The target was a RelE/ParE family toxin from a type II toxin-antitoxin system of Parabacteroides. The site addressed by the binder, a nanobody, was a mostly helical surface, with small contributions from a strand and a loop.

Target sequence: MAKIIEWTPTAQHNIEQITFFYQPLSSLYTAKLIRLLKASIDLLETNPQLGFVEPLLESCQVCFRSLVVGYYKIVYWIDRDIIYIAHIFDCRQSPDKLKEIAN

Starting nanobody: EVQLVESGGGTVQPGGSLRLSCEVSGTIFGILSLGWDRQAPGKQRELVATISRKGTTDYADSVKGRFAISRDKDKNTVYLEMNNLKPEDTAVYYCDVLRVRLPEVEFYESWGQGTQVTVSS

Predicted complex (target, then binder):
Amino acid sequence: MAKIIEWTPTAQHNIEQITFFYQPLSSLYTAKLIRLLKASIDLLETNPQLGFVEPLLESCQVCFRSLVVGYYKIVYWIDRDIIYIAHIFDCRQSPDKLKEIAN
Amino acid sequence: EVQLVESGGGTVQPGGSLRLSCEVSGTIFGILSLGWDRQAPGKQRELVATISRKGTTDYADSVKGRFAISRDKDKNTVYLEMNNLKPEDTAVYYCDVLRVRLPEVEFYESWGQGTQVTVSS
């Protein structure tokens, strides 16, 4: 049975910032990235364990998983029938920035 | 709810030109970009040209300088002018609309049925 996707406010903001930043620079890159994110999210609905257990967040009580999409990770966790998208994280940032979402 | 109808494909010799048209109808909310994709036999679909809502254009390196995308808002039509065509441009060309509804983050992608472009000597 397919899972329901829920976006945290942080993940919603990540998408807004990505589109706002990149659309004026390259509408081609932005379209490719959004298509790839959509395809990856669609796969998660029926393959919730497709992402690897996120090693940078292993100390958290919640089991975070990450699915790599280009230079980004879709950071998420699973609760029953719901996949919560916690962050669309730019992997070019310091790993310490990722640890901040644990809270 | 977006419908796309492509036309203008055909067969041309190398160095030739074609103009593709795409009529766009239906809902226009959340449009991020309009574009043209192509898929050659045995190849993956490739996004070759985009035009944003504000009219900014962008192109894949393989077609830059030879292809031009434009939009006529009055007619709800997107065009792809293809010049100096090469055998490797042979493909089915698809008009495409990408929409993102925010803040909920809902992605929508719509495609036409495609129009064949064949470049042969």

All structures and outcomes here were computed, so experiments might tell a different story. Residues are numbered sequentially along each chain, not by an antibody scheme.

In the starting design, the first lead, CDR1 lay against target Thr19, Gln23, Thr30 and Ile34, while CDR2 met Gln23 and the stretch from Ser26 to Leu28. CDR3 covered a patch including target Trp7, Ile15 and Ile34, and acidic binder side chains paired with target Arg35.

## Mutant 1: positions 58, 98 and 102

Asp58→Phe, Leu98→Phe and Leu102→Gly together made the modelled interaction much weaker. Binder Asp58 had hydrogen-bonded to target Ser26 and the Leu28 backbone, which a phenyl ring cannot do. The nanobody changed pose: Phe58 and Gly102 found no lasting partners, and residue 98 left target Ala31 and Ile34 for Lys32, Arg35 and Leu36. No single edit could be blamed.

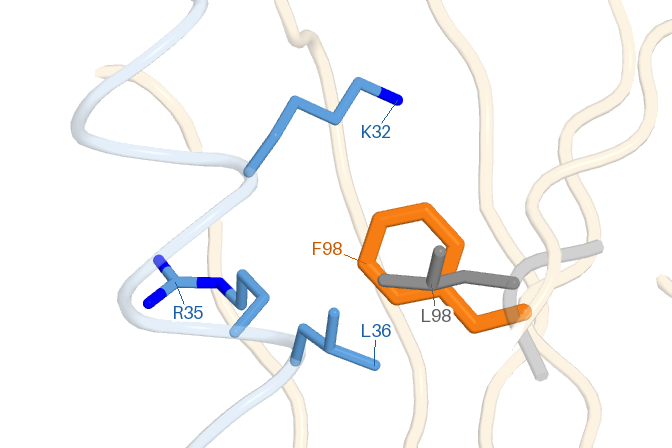
Leu98→Phe is shown with target Lys32, Arg35 and Leu36, the old binder laid onto the new pose (old side chain gray, new orange, target blue). In every panel, a dashed line is a polar contact in that particular model; the text goes by what most predictions agree on, which may be fewer bonds.

## Mutant 2: position 32

With Leu32→Lys, the nanobody was predicted to bind much more weakly. This CDR1 leucine had nestled among target Thr19, Gln23, Thr30 and Ile34, its backbone hydrogen-bonded to Gln23. The mutant could not be placed reliably, plausibly because burying a charge without a counter-charge is costly.

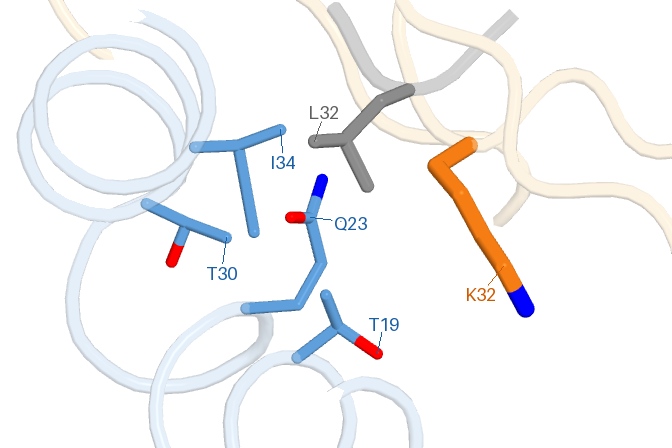
Leu32→Lys appears beside target Thr19, Gln23, Thr30 and Ile34.

## Mutant 3: positions 96 and 102

Asp96→Gly and Leu102→Ile, both in CDR3, were expected to hurt greatly. Binder Asp96 had formed a salt bridge with target Arg35, and Leu102 had rested against target Glu16. No dependable complex emerged. Losing the charge pair was a reasonable explanation, though the altered branching at 102 may also have mattered.

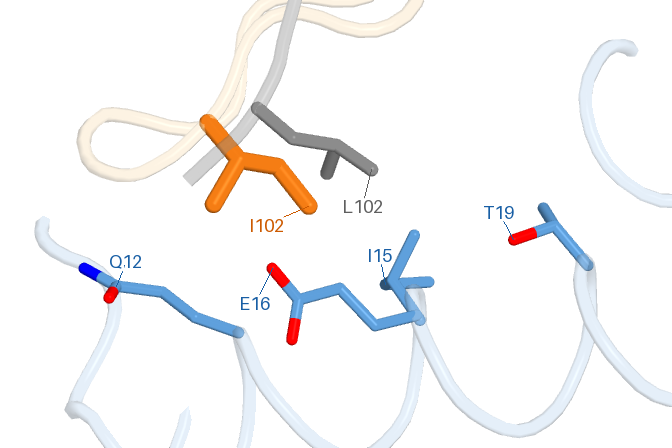
Leu102→Ile is drawn with target Gln12, Ile15, Glu16 and Thr19.

## Mutant 4: positions 100 and 107

The modelled interaction got weaker with Val100→Phe and Phe107→Ala. In CDR3, Phe107 had spanned target Trp7, Ile34 and Lys38, whereas Val100 only grazed the surface. In a new pose, Phe100 met target Leu43 and Ala107 just brushed target Leu36. A ring added elsewhere in the loop apparently did not replace the one removed.

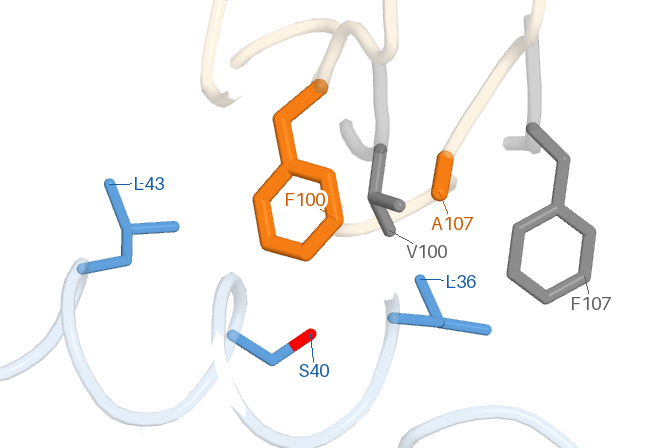
Phe107→Ala and Val100→Phe appear with target Leu36, Ser40 and Leu43, the old binder overlaid on the new pose.

## Mutant 5: positions 32, 33 and 105

Leu32→Glu, Ser33→Thr and Val105→Ile gave much weaker predicted binding. Binder Ser33 had scarcely reached the target, and Val105 had lain against target Trp7, Gln12 and Ile15. The mutant had no trustworthy placement. Because the other edits were conservative, and lysine at 32 had behaved similarly, the charge replacing Leu32 was the likeliest cause, although it was not isolated.

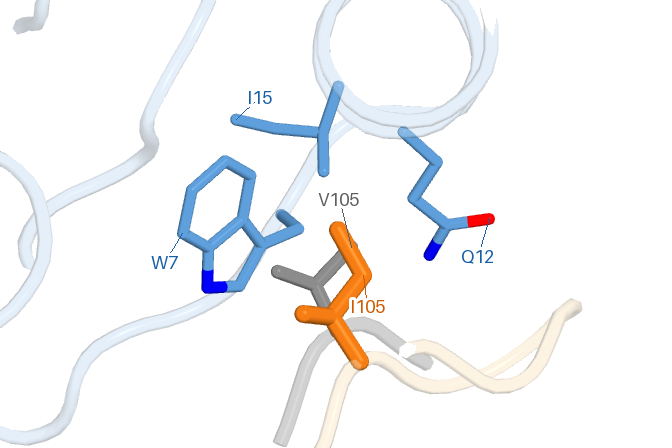
Val105→Ile is shown near target Trp7, Gln12 and Ile15.

## Mutant 6: positions 50, 107 and 109

A mutant carrying Thr50→Ile, Phe107→Asn and Glu109→Trp was predicted to bind far more weakly. It gave up the hydrogen bonds from binder Thr50 to target Ser27 and the Leu28 backbone, the ring at 107, and the salt bridge from Glu109 to target Arg35. The pose shifted, leaving Ile50 and Trp109 against target Arg35 and Asn107 against target Leu36. Any of these losses could have contributed.

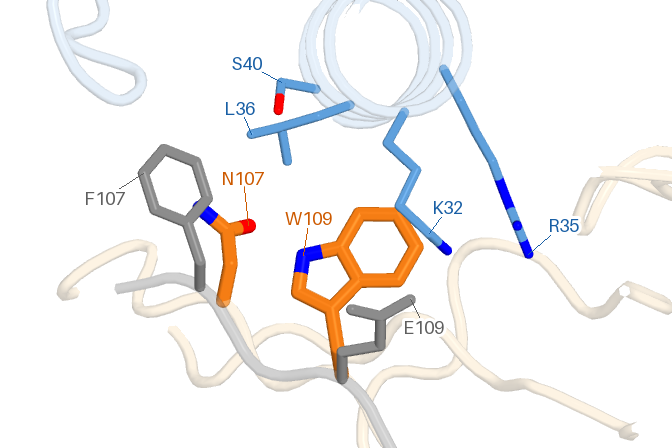
Phe107→Asn and Glu109→Trp are drawn with target Lys32, Arg35, Leu36 and Ser40, the old binder superposed on the new pose.

## Mutant 7: position 32

Leu32→Phe alone was expected to hurt. The nanobody moved, and residue 32 exchanged its place around target Thr19 and Gln23 for Ala39, Asp42 and Leu43. Being nonpolar was evidently not enough; the original niche probably suited the size and shape of leucine better than a rigid ring.

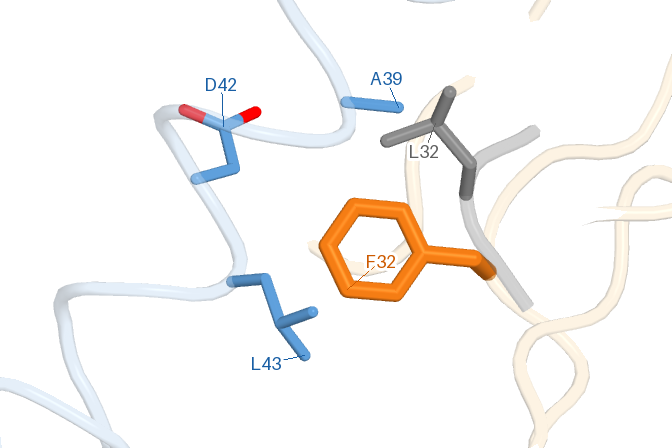
Leu32→Phe appears with target Ala39, Asp42 and Leu43, the old binder laid onto the new pose.

## Mutant 8: positions 53, 56 and 104

Arg53→Ser, Thr56→Gln and Glu104→Pro made the modelled interaction stronger, and this mutant became the current lead. In CDR2, Thr56 had only skimmed target Pro24 and Ser27. The longer Gln56 leaned on Pro24 and hydrogen-bonded with both the side chain and backbone of Ser27. Binder residues 53 and 104 made little or no contact before or after, while CDR3 contacts rearranged around target Gln12 and Ile15. Glutamine's reach offered the clearest explanation, but it was not tested alone.

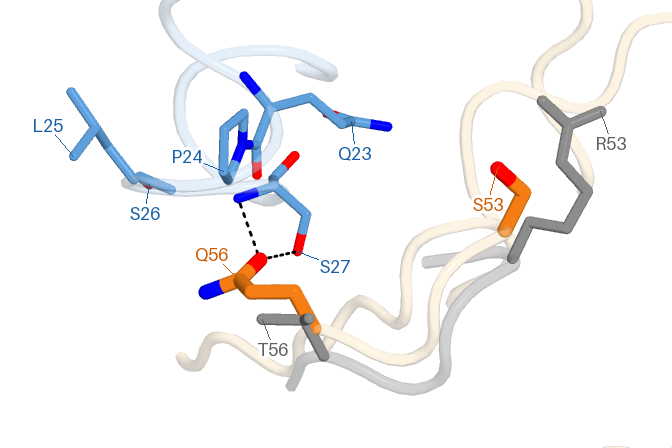
Thr56→Gln and Arg53→Ser are shown with the target stretch from Gln23 to Ser27.

## Mutant 9: position 58

Made on the current lead, Asp58→Leu left predicted binding much weaker. The hydrogen bonds to target Ser26 and the Leu28 backbone vanished, the pose changed, and Leu58 had no stable partner. Leucine resembles aspartate in shape, so the loss of polarity was probably what mattered.

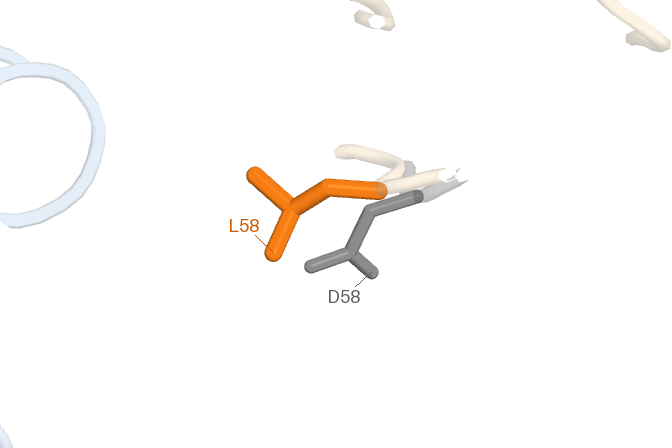
Asp58→Leu is shown with the old binder overlaid on the new pose and no target residue near enough to draw.

## Mutant 10: positions 51, 52 and 98

Combining Ile51→Leu, Ser52→Thr and Leu98→Tyr was expected to hurt severely. In the altered pose, neither edited CDR2 residue held the target, although Ser52 had previously touched target Gln23. Tyr98 lay on target Arg35 and Leu36 instead of Ala31 and Ile34. The resemblance to mutant 1 suggested that a ring fitted poorly at 98, but both cases involved other edits.

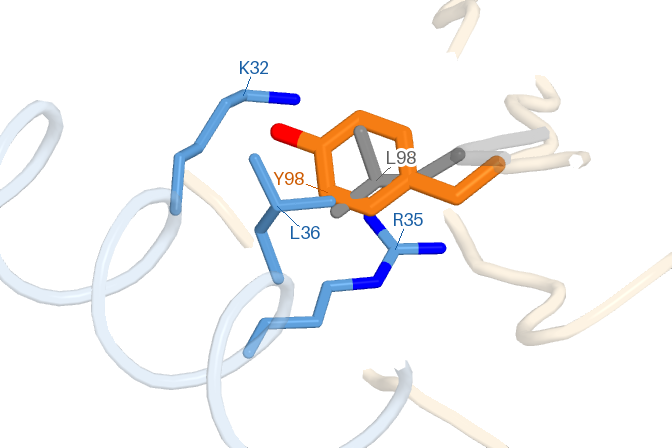
Leu98→Tyr appears with target Lys32, Arg35 and Leu36, the old binder superposed on the new pose.

## Mutant 11: positions 98 and 107

After Leu98→Phe and Phe107→Val, the modelled interaction got far weaker. Both original side chains had touched target Ile34. With the nanobody repositioned, Phe98 met target Lys32, Arg35 and Leu36, and Val107 reached only Leu36. The pair stayed hydrophobic, so where the bulk sat seemed to matter.

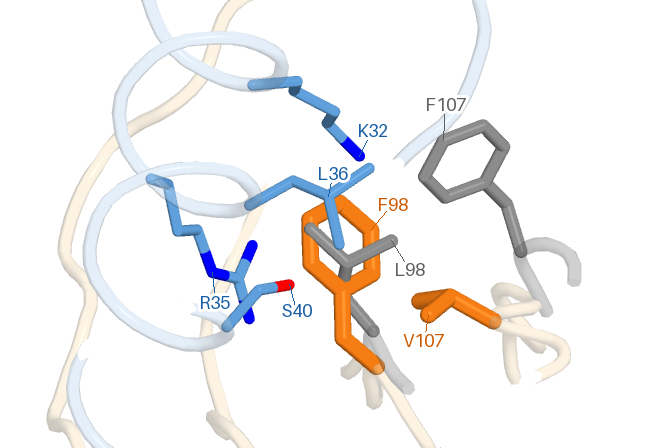
Phe107→Val and Leu98→Phe are drawn with target Lys32, Arg35, Leu36 and Ser40, the old binder laid onto the new pose.

## Mutant 12: position 103

Pro103→Ala produced a nanobody predicted to bind more tightly, and it became the current lead. Either residue only brushed target Gln12. Nearby, binder Leu102 gained contact with target Ile15, while binder Gln56 slipped off target Pro24. Removing proline's backbone constraint may have let CDR3 settle, but the contacts at 103 did not explain the gain.

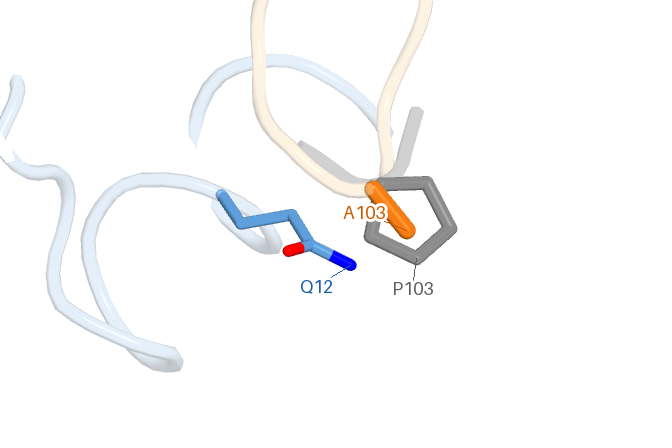
Pro103→Ala is shown beside target Gln12.

## Mutant 13: positions 98 and 105

Leu98→Val with Val105→Gln was expected to hurt a great deal. In a different pose, Val98 touched target Arg35, and residue 105 left target Trp7 and Gln12 to hydrogen-bond with the backbone of target Val68. Shortening one side chain and making another polar presumably spoiled the nonpolar fit of CDR3.

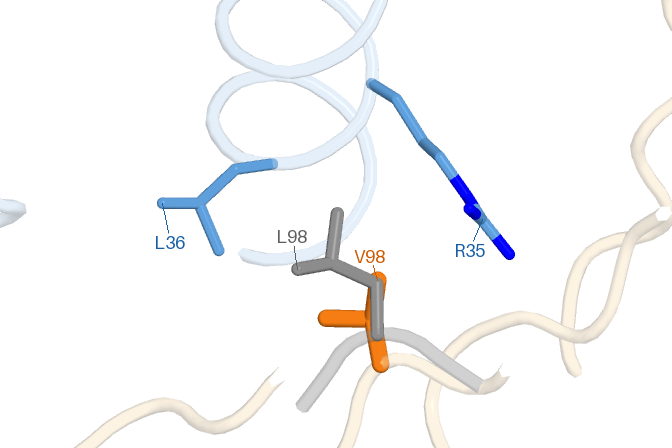
Leu98→Val appears with target Arg35 and Leu36, the old binder overlaid on the new pose.

## Mutant 14: position 106

Glu106→Lys left predicted binding about the same and was not kept. Neither side chain engaged the target consistently, which probably explained why a charge reversal was tolerated. Neighbouring Phe107 picked up target Leu37 without evident benefit.

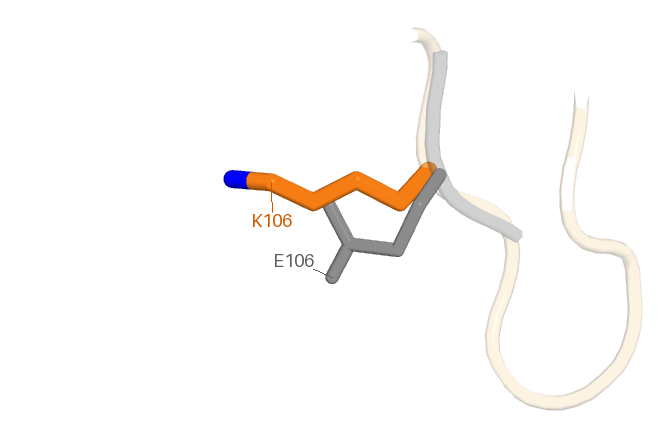
Glu106→Lys is shown with no target residue close enough to draw.

## Mutant 15: positions 59 and 109

With Tyr59→Lys and Glu109→Ile, the modelled interaction got stronger, and both edits passed into the current lead. Residue 109 lost its salt bridge to target Arg35 but stayed against that residue and also reached target Lys38. Arginine and lysine have long hydrocarbon stems, which isoleucine may have covered well. Residue 59 still only grazed target Leu28, and binder Leu32 lost touch with target Ile34. The shares of the two edits were not separated.

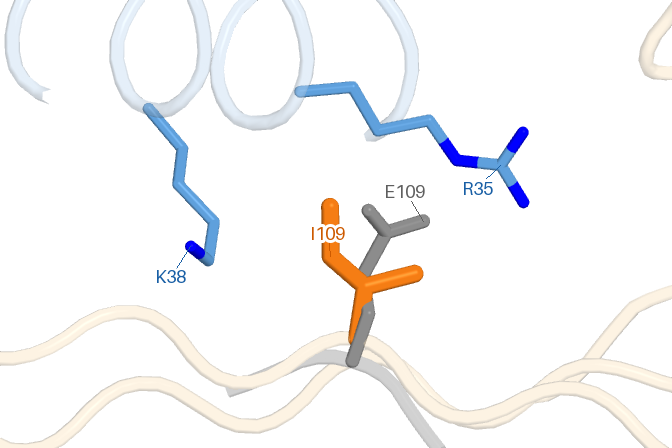
Glu109→Ile is drawn with target Arg35 and Lys38.

## Mutant 16: position 109

The Ile109→Tyr mutant was predicted to bind more weakly. Tyrosine remained against target Arg35 and added a hydrogen bond to it, but no longer contacted Lys38. As with glutamate, a polar link to Arg35 seemed to be worth less than nonpolar contact across both target side chains.

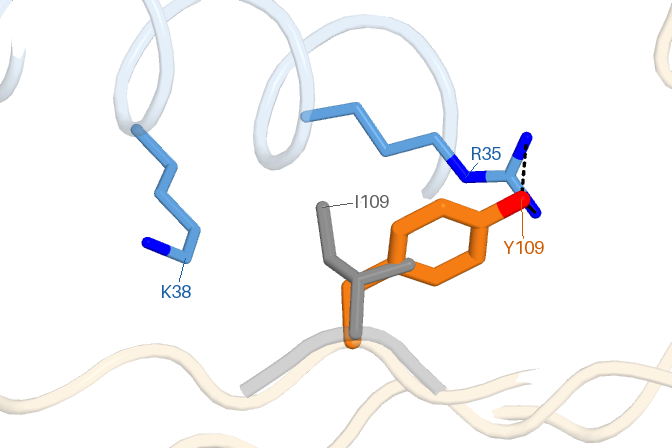
Ile109→Tyr appears beside target Arg35 and Lys38.

## Mutant 17: position 58

Asp58→Ser was expected neither to help nor to hurt, so the current lead kept aspartate. Serine stayed against target Leu28 and hydrogen-bonded to the Ser27 backbone, while binder Gln56 gained contact with target Ser26. Set beside phenylalanine and leucine, this implied that position 58 needed hydrogen bonding more than negative charge.

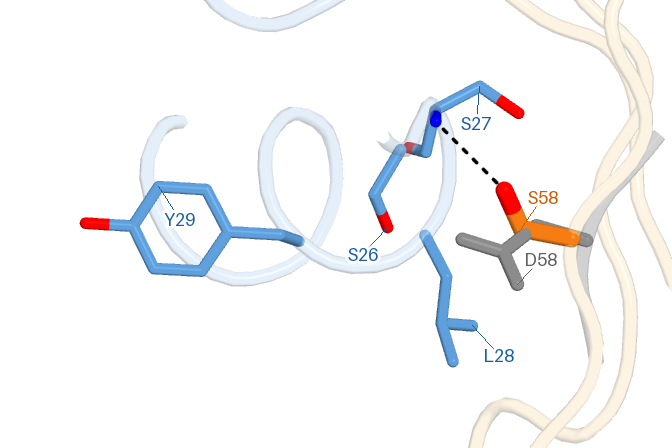
Asp58→Ser is shown with target Ser26, Ser27, Leu28 and Tyr29.

## Mutant 18: positions 53, 100 and 107

Ser53→Thr, Val100→Phe and Phe107→Pro made predicted binding far weaker. Binder Phe107 had covered target Trp7, Ile15, Ile34 and Lys38, while residues 53 and 100 made little or no contact. No reliable arrangement was found. Losing the ring was a likely cause, though proline's rigidity or the added bulk at 100 could have contributed.

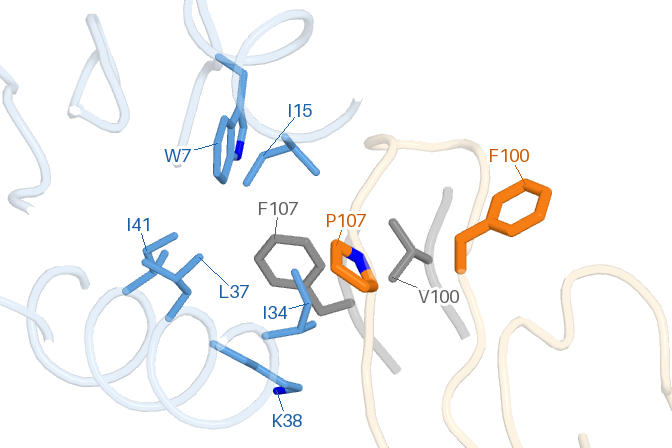
Phe107→Pro and Val100→Phe appear with target Trp7, Ile15, Ile34, Leu37, Lys38 and Ile41, the mutant laid onto the earlier design's pose.

## The resulting design

The best design overall was mutant 15, predicted to bind far more tightly than the start, with a confidently modelled interface. It carried Arg53→Ser, Thr56→Gln, Tyr59→Lys, Pro103→Ala, Glu104→Pro and Glu109→Ile.

Final nanobody: EVQLVESGGGTVQPGGSLRLSCEVSGTIFGILSLGWDRQAPGKQRELVATISSKGQTDKADSVKGRFAISRDKDKNTVYLEMNNLKPEDTAVYYCDVLRVRLAPVEFYISWGQGTQVTVSS

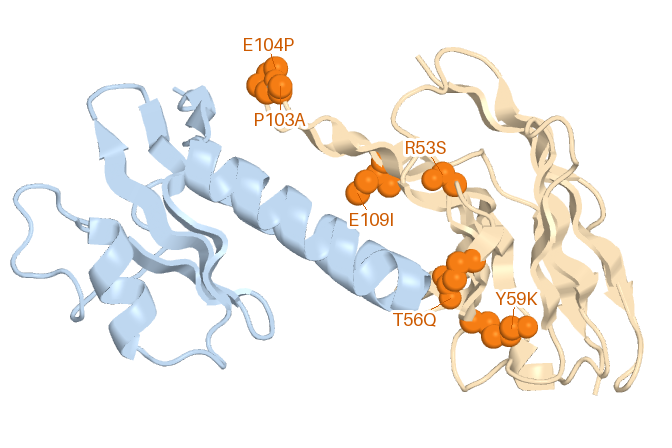
The whole final complex is shown with the target pale blue, the binder pale orange and the side chains that differ from the start as orange spheres.

## What this target wants

The predictions favored closely fitted nonpolar side chains over the helices and Trp7 of the target: binder Leu32, Leu98, Val105 and Phe107. The evidence was most direct for Leu32, since the others were changed only in combination. Along target Ser26 to Leu28, they favored hydrogen-bonding CDR2 residues, namely Thr50, Gln56 and aspartate or serine at 58. Around target Arg35, the best design kept salt bridges from binder Asp37 and Asp96, with aliphatic Ile109 extending to target Lys38. Alanine was preferred to proline at binder position 103, and 106 accepted either charge.

In the binder, the predictions argued against a charge or a ring at 32, a hydrophobic residue at 58 and tyrosine at 109. Less certainly, they also argued against resizing Leu98, removing Asp96 or giving up the ring of Phe107.